Scientist: The target is a peptidoglycan binding domain-containing protein from Alphaproteobacteria: MQVNAGGNAIKILQRLMQNFGQNLTVDGALGPKTCKIAHELWAQAPDHTVDAYGIARRNYYYQLADRRATSRKYARRRDGGKGGWIRRAEEFISPRFQLTDMEHQQRTASWA

The starting design is an 80-residue minibinder: MSLFSLLFAFLEAAGGKSLEEQEKEIEEFMELLLYLADKFSEDNDEEAKKRRREQIKELKEQVEEFIKDMKEAEEEEEEQ

This is the structural model for those sequences.
């Protein structure tokens, strides 16, 4: 382990890069190849990176509320509309990827 | 493969951990991205440096909001 608190994050990143077909070693170290690949990916898709994180964040909120009833009020308002968690996440999501009110209501329908 | 697919998969991989572990790993990932941007910005033009810093700043804002939302939910569950 060369990288302190970041070693696991680096290994996860390297493993994901490997799964997407990159030829590199999963060693938890910021070697030249890992840095080059990360830099090139970041430079190529900055707007999509923000969208992807926002979508993952929104999905995490729904999944947590699925298993924790006490969290549902943060994801769904009493009138059935989007709760604060969802609205905050969607501020960073391109409009074409935001849920419609119908999609949100369908996603939360089982929380009756 | 895209960077946002990597970030999404990273967040899913961390999803089974405690809130404090998730917060720590997200902070470490953002610090990794800042380190990479700073390192390569010294080798790139000014426009590329600005663009990378702006993207990392927006990601950090989202991560900070996510952590705050998770802490609020965790505190409420503990009170029950």
């Amino acid at each position: 382990m060369q990288v302190n608190a970041g070693g696991n994050a680096i290994k996860i990143l390297q493993r994901l890069m490997q799964n997407f077909g990159q030829n590199l070693t999963v060693d938890g170290a910021l070697g030249p190849k890992t840095c080059k690949i990360a830099h090139e990916l970041w430079a190529q898709a900055p707007d999509h990176t923000v969208d992807a994180y926002g979508i993952a964040r929104r999905n995490y909120y729904y999944q947590l509320a699925d298993r924790r009833a006490t969290s549902r009020k943060y994801a769904r308002r009493r009138d059935g509309g989007k709760g604060g968690w969802i609205r905050r996440a969607e501020e960073f999501i391109s409009p074409r990827f935001q849920l419609t009110d119908m999609e949100h209501q369908q996603r939360t329908a089982s929380w009756a | 493969m895209s960077l946002f697919s990597l970030l999404f998969a990273f967040l899913e991989a961390a999803g089974g951990k405690s809130l404090e572990e998730q917060e720590k790993e997200i902070e470490e990932f953002m610090e990794l991205l800042l380190y990479l941007a700073d390192k390569f910005s010294e080798d790139n033009d000014e426009e590329a440096k600005k663009r990378r810093r702006e993207q990392i700043k927006e990601l950090k804002e989202q991560v900070e909001e996510f952590i705050k939302d998770m802490k609020e939910a965790e505190e409420e569950e503990e009170e029950q």

Where does it sit?

Colleague: Its three helices cover a largely helical site, with nonpolar target residues such as Leu13, Phe20, Trp42 and Tyr53, and charged ones such as Arg57 and Arg88. Every structure and change in binding here is computed, not measured.

Scientist: What do Phe40→Gln and Gln55→Phe do?

Colleague: Predicted binding is reduced. Phe40, in helix 2, lies against the target's Cys35 and His39, and Gln55, in helix 3, meets its Pro46. The variant cannot be placed reliably, and either swap could be responsible.

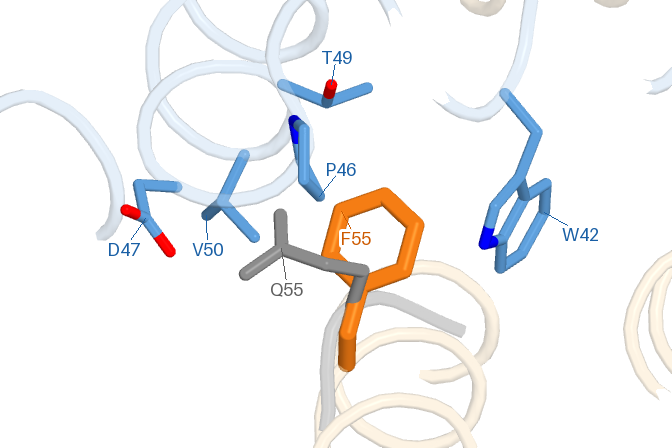
Gln55→Phe near the target's Pro46 and Val50, with the old side chain gray, the new one orange and target residues blue. Each close-up shows one of several predicted models, with close polar atoms joined by dashes; the text goes by what most predictions agree on, which may be fewer bonds.

Scientist: And Gln62→Met, in helix 3?

Colleague: It is predicted to diminish binding. Gln62 hydrogen-bonds to the target's Val50 backbone and touches its Tyr53 and Phe92. Methionine lacks the amide for that bond, which may explain why its placement is uncertain.

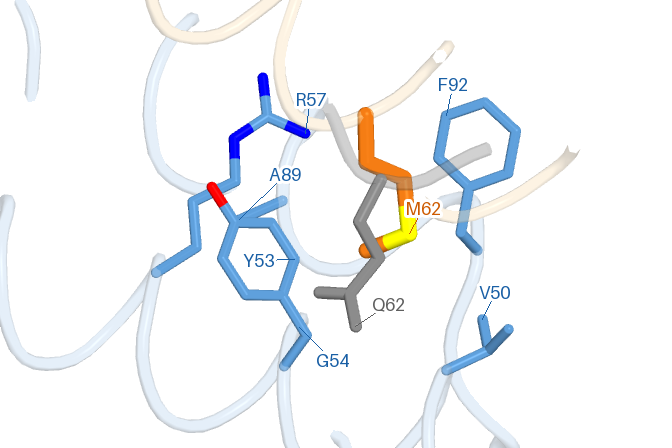
Gln62→Met beside the target's Val50, Tyr53 and Phe92.

Scientist: What about Glu76→Arg, late in that helix?

Colleague: Predicted binding is essentially unchanged. A salt bridge to the target's Lys73 and a hydrogen bond to its Tyr74 give way to simple contact with Tyr74, so those bonds seem dispensable.

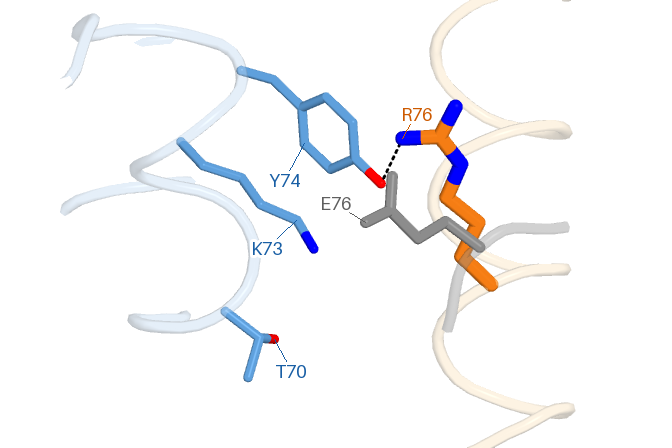
Glu76→Arg with the target's Lys73 and Tyr74.

Scientist: Leu32→Ile with Glu65→Trp?

Colleague: Predicted binding is sharply reduced, leaving no trustworthy complex. Leu32, in helix 2, contacts the target's Ile10 and Leu30, while Glu65, in helix 3, pairs with its Arg57. Altered branching or the lost charge could be the cause.

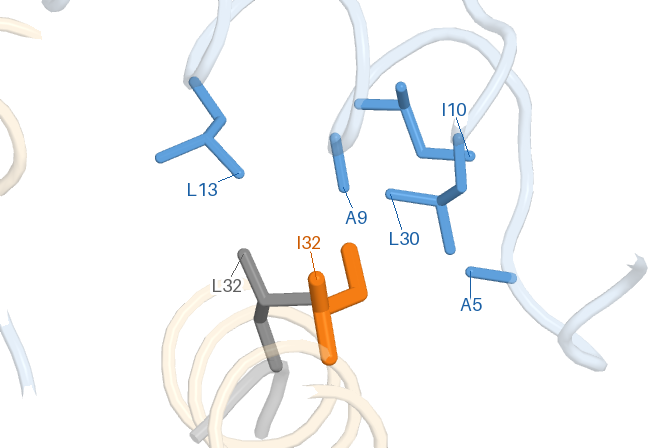
Leu32→Ile near the target's Ile10, Leu13 and Leu30.

Scientist: How do Gln55→Leu and Met70→Phe fare?

Colleague: They are predicted to diminish binding, and the binder's position becomes unclear. Gln55 borders the target's Pro46, and Met70, in helix 3, nestles among its Tyr60, Tyr61, Leu64 and Trp85. A rigid ring may fit poorly there, though neither swap is isolated.

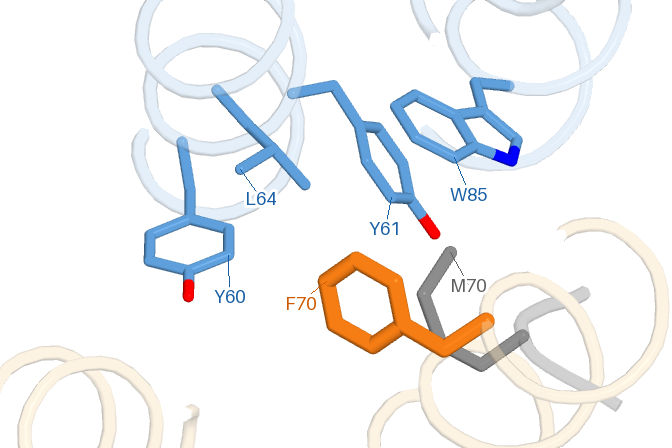
Met70→Phe among the target's Tyr60, Tyr61, Leu64 and Trp85.

Scientist: Met1→Leu, in the opening loop, with Phe66→Met in helix 3?

Colleague: Predicted binding is improved, and this becomes the current lead. Leu1 keeps the target's Phe20, Gln22 and Leu41 but loses Met17. Met66 retains the target's Tyr60 and Tyr61 and adds Tyr53 and Arg57. Its flexibility may help, but the credit belongs to the pair.

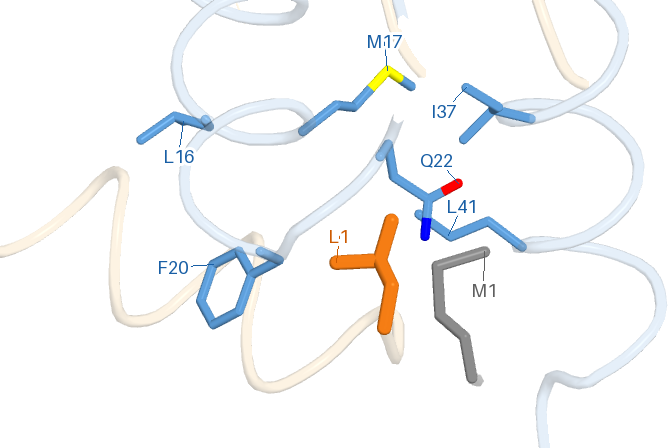
Met1→Leu near the target's Met17, Phe20, Gln22 and Leu41.

Scientist: On that lead, what about Phe8→Tyr and Phe40→Tyr?

Colleague: This round is predicted to diminish binding. Phe8, in helix 1, touches the target's Tyr53, Ala56, Arg57 and Tyr60, whereas Tyr8 keeps only Tyr60. Tyr40 preserves the old contacts, so the hydroxyl at position 8 is the likelier problem.

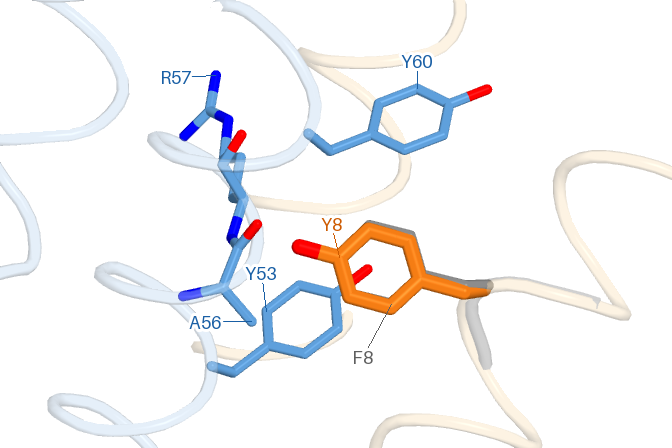
Phe8→Tyr beside the target's Tyr53, Ala56, Arg57 and Tyr60.

Scientist: Glu65→Asp and Ala73→Met, both in helix 3?

Colleague: Predicted binding is greatly reduced, with no dependable arrangement. Aspartate keeps the charge but may be too short to reach the target's Arg57. Alternatively, methionine may crowd the target's Tyr74, which Ala73 touches.

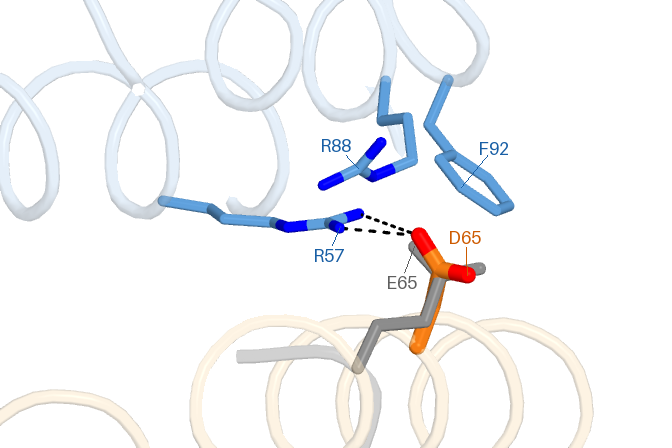
Glu65→Asp near the target's Arg57, Arg88 and Phe92.

Scientist: Phe40→Met plus Met70→Ser?

Colleague: They are predicted to diminish binding steeply, and the docking is unresolved. The ring against the target's Cys35 and His39 goes, as does the long side chain against its Tyr60. Either loss of nonpolar surface could matter.

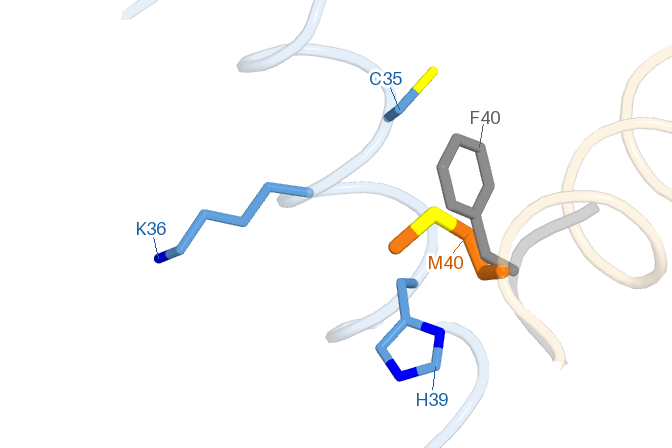
Phe40→Met with the target's Cys35 and His39.

Scientist: What follows from Arg52→Glu and Glu77→Gln, at opposite ends of helix 3?

Colleague: Predicted binding is reduced. Glu52 keeps contact with the target's Trp42 and even adds a hydrogen bond. Gln77 loses glutamate's hydrogen bond to the target's Thr70 and only grazes it and Arg68. An extra bond at one position evidently guarantees nothing.

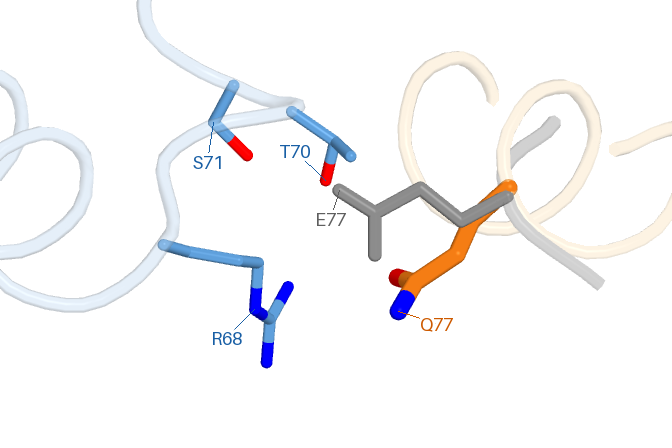
Glu77→Gln near the target's Arg68 and Thr70.

Scientist: Phe29→Tyr, in helix 2, with Gln62→Ile?

Colleague: Predicted binding is heavily reduced, without a credible binding geometry. Phe29 meets the target's Leu13 and Leu16, where a hydroxyl may be unwelcome. Isoleucine, like methionine earlier, removes the amide beside the target's Tyr53 and Phe92. Both may contribute.

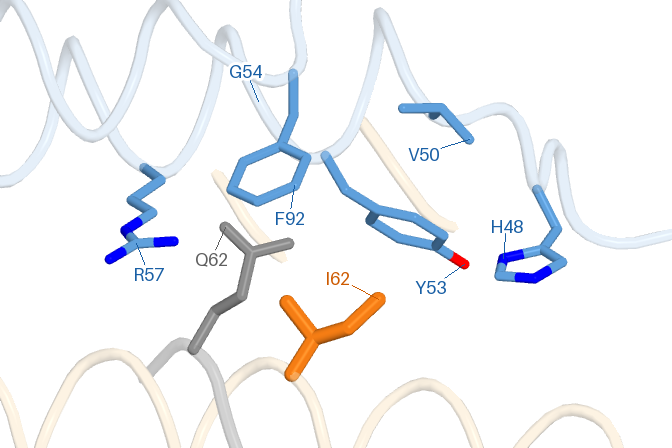
Gln62→Ile among the target's Val50, Tyr53, Arg57 and Phe92.

Scientist: Ser5→Leu in helix 1 and Ala37→Tyr in helix 2?

Colleague: Predicted binding holds about level, so the current lead stays. Position 5 still touches the target's Phe20, and position 37 its Trp42. The added bulk finds no new partners.

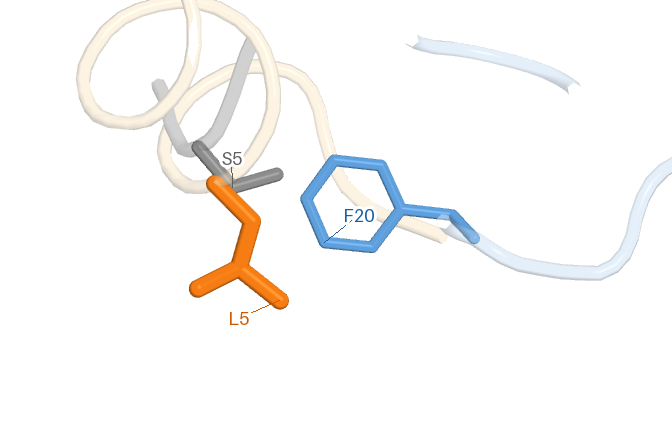
Ser5→Leu beside the target's Phe20.

Scientist: And Leu32→Trp with Val63→Tyr?

Colleague: The pair is predicted to diminish binding severely, and no convincing complex emerges. Leu32 sits against the target's Ala5, Ile10 and Leu13, and Val63, in helix 3, against its Tyr53. Large rings may overfill either spot.

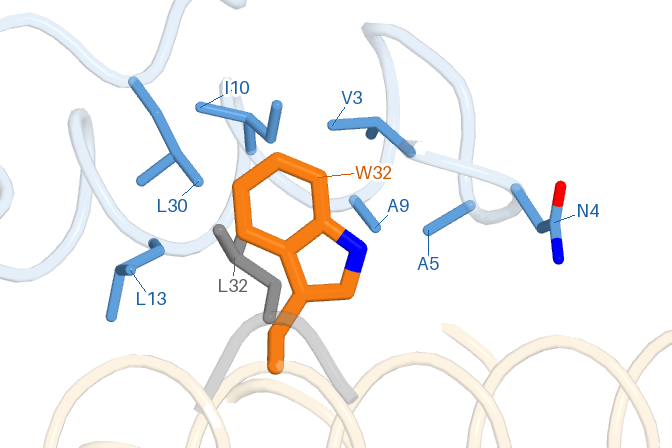
Leu32→Trp near the target's Ala5, Ile10 and Leu13.

Scientist: Arg52→Val by itself?

Colleague: Predicted binding is reduced. Valine still touches the target's Trp42, so the contacts offer little explanation. Arginine's long, positive side chain may suit that ring better than either valine or glutamate.

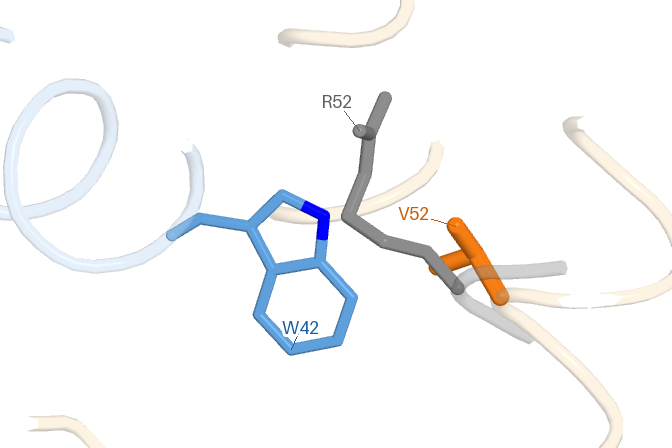
Arg52→Val beside the target's Trp42.

Scientist: Phe10→Leu, in helix 1?

Colleague: That is predicted to boost binding, and it joins the current lead. Leu10 keeps the target's Leu16 but releases its Ile12, which the binder's Glu25 and Phe29 now reach. Gln62 also gains a hydrogen bond to the target's Arg57. The smaller side chain perhaps lets its neighbours settle closer.

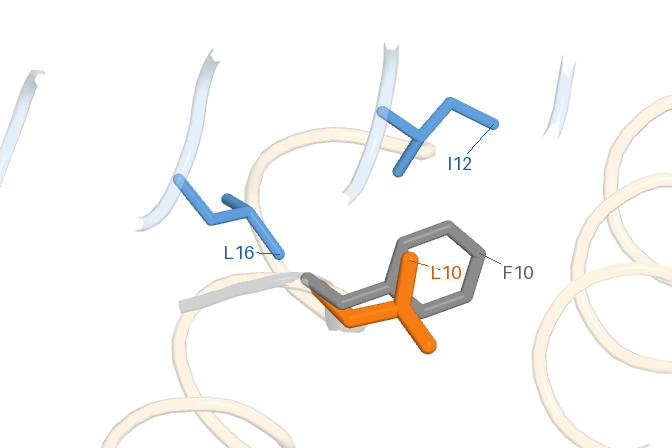
Phe10→Leu with the target's Ile12 and Leu16.

Scientist: Phe4→Ile and Ala14→Ile, in the same helix?

Colleague: Predicted binding is improved, and both carry forward. Ile4 keeps the target's Ala52 and Tyr53 while giving up Pro46 and Thr49. Position 14 has no lasting target contact before or after. Meanwhile, the binder's Leu59, Asp69 and Ala73 gain the target's Val50, Tyr61 and Trp85, respectively. The binder may seat better, through either swap.

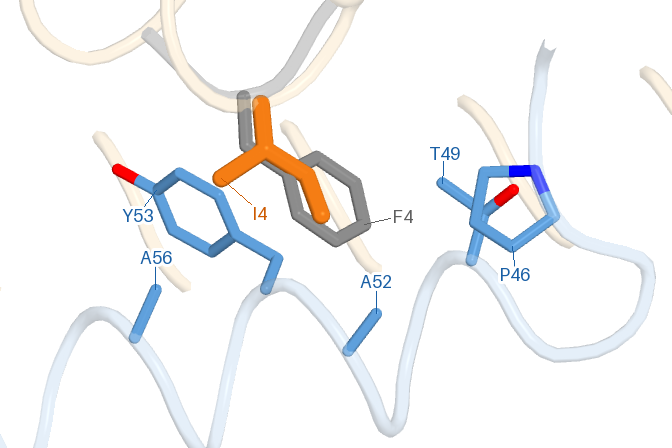
Phe4→Ile near the target's Pro46, Thr49, Ala52 and Tyr53.

Scientist: Ser5→Ala with Glu58→Ala?

Colleague: Predicted binding is much the same, and the current lead stands. Ala5 still meets the target's Phe20, and Ala58, in helix 3, its Val50 and Phe92. Neither polar group appears necessary.

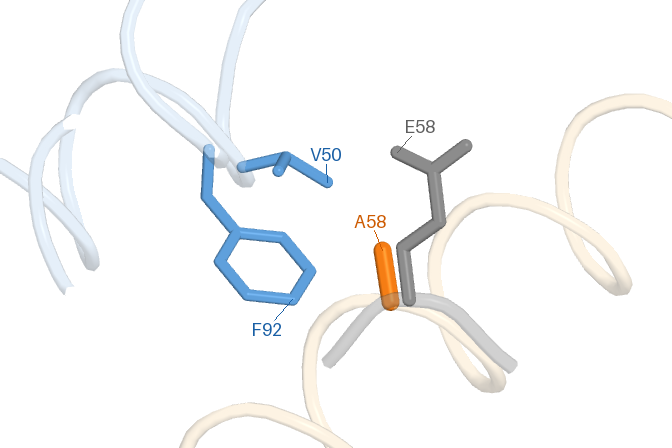
Glu58→Ala beside the target's Val50 and Phe92.

Scientist: Which design comes out best overall?

Colleague: The one carrying Met1→Leu, Phe4→Ile, Phe10→Leu, Ala14→Ile and Phe66→Met. Its predicted binding is greatly improved over the start, and its interface is modelled with confidence.

Its sequence is: LSLISLLFALLEAIGGKSLEEQEKEIEEFMELLLYLADKFSEDNDEEAKKRRREQIKELKEQVEEMIKDMKEAEEEEEEQ

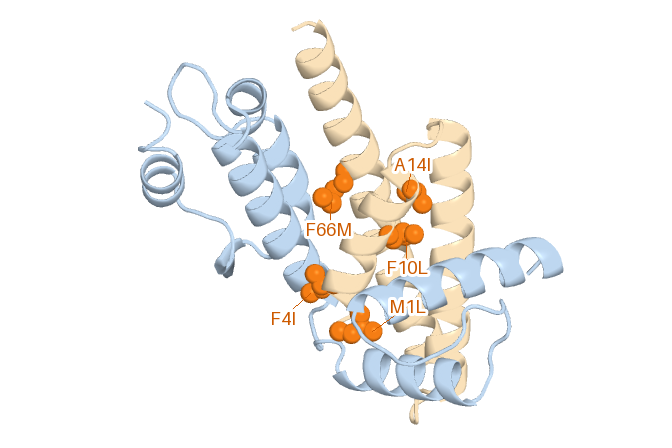
The whole final complex, with the target pale blue, the binder pale orange and side chains that differ from the start as orange spheres.

Scientist: So what does this target want from a binder?

Colleague: The predictions favor a broad nonpolar face with well-fitted side chains. The binder's Leu6, Phe29 and Leu32 cover the target's Leu13 region, and Phe40 covers its Cys35 and His39. The binder's Ile4, Phe8, Leu59, Val63 and Met66 surround the target's Tyr53. Aliphatic residues are favored over phenylalanine at binder position 10 and, with their partner swaps, at 4 and 66.

They also favor keeping Arg52 against the target's Trp42, Gln62's amide by its Val50 backbone, and the acids Glu65 and Asp69 facing its Arg57, with Asp69 also reaching Arg88. Binder positions 5, 37, 58 and 76 look tolerant.

Avoid nonpolar replacements for Gln62 and valine at 52. On the weaker evidence of paired swaps, also avoid hydroxyls at 8 and 29, large rings at 32 and 63, and replacing Phe40, Glu65 or Met70.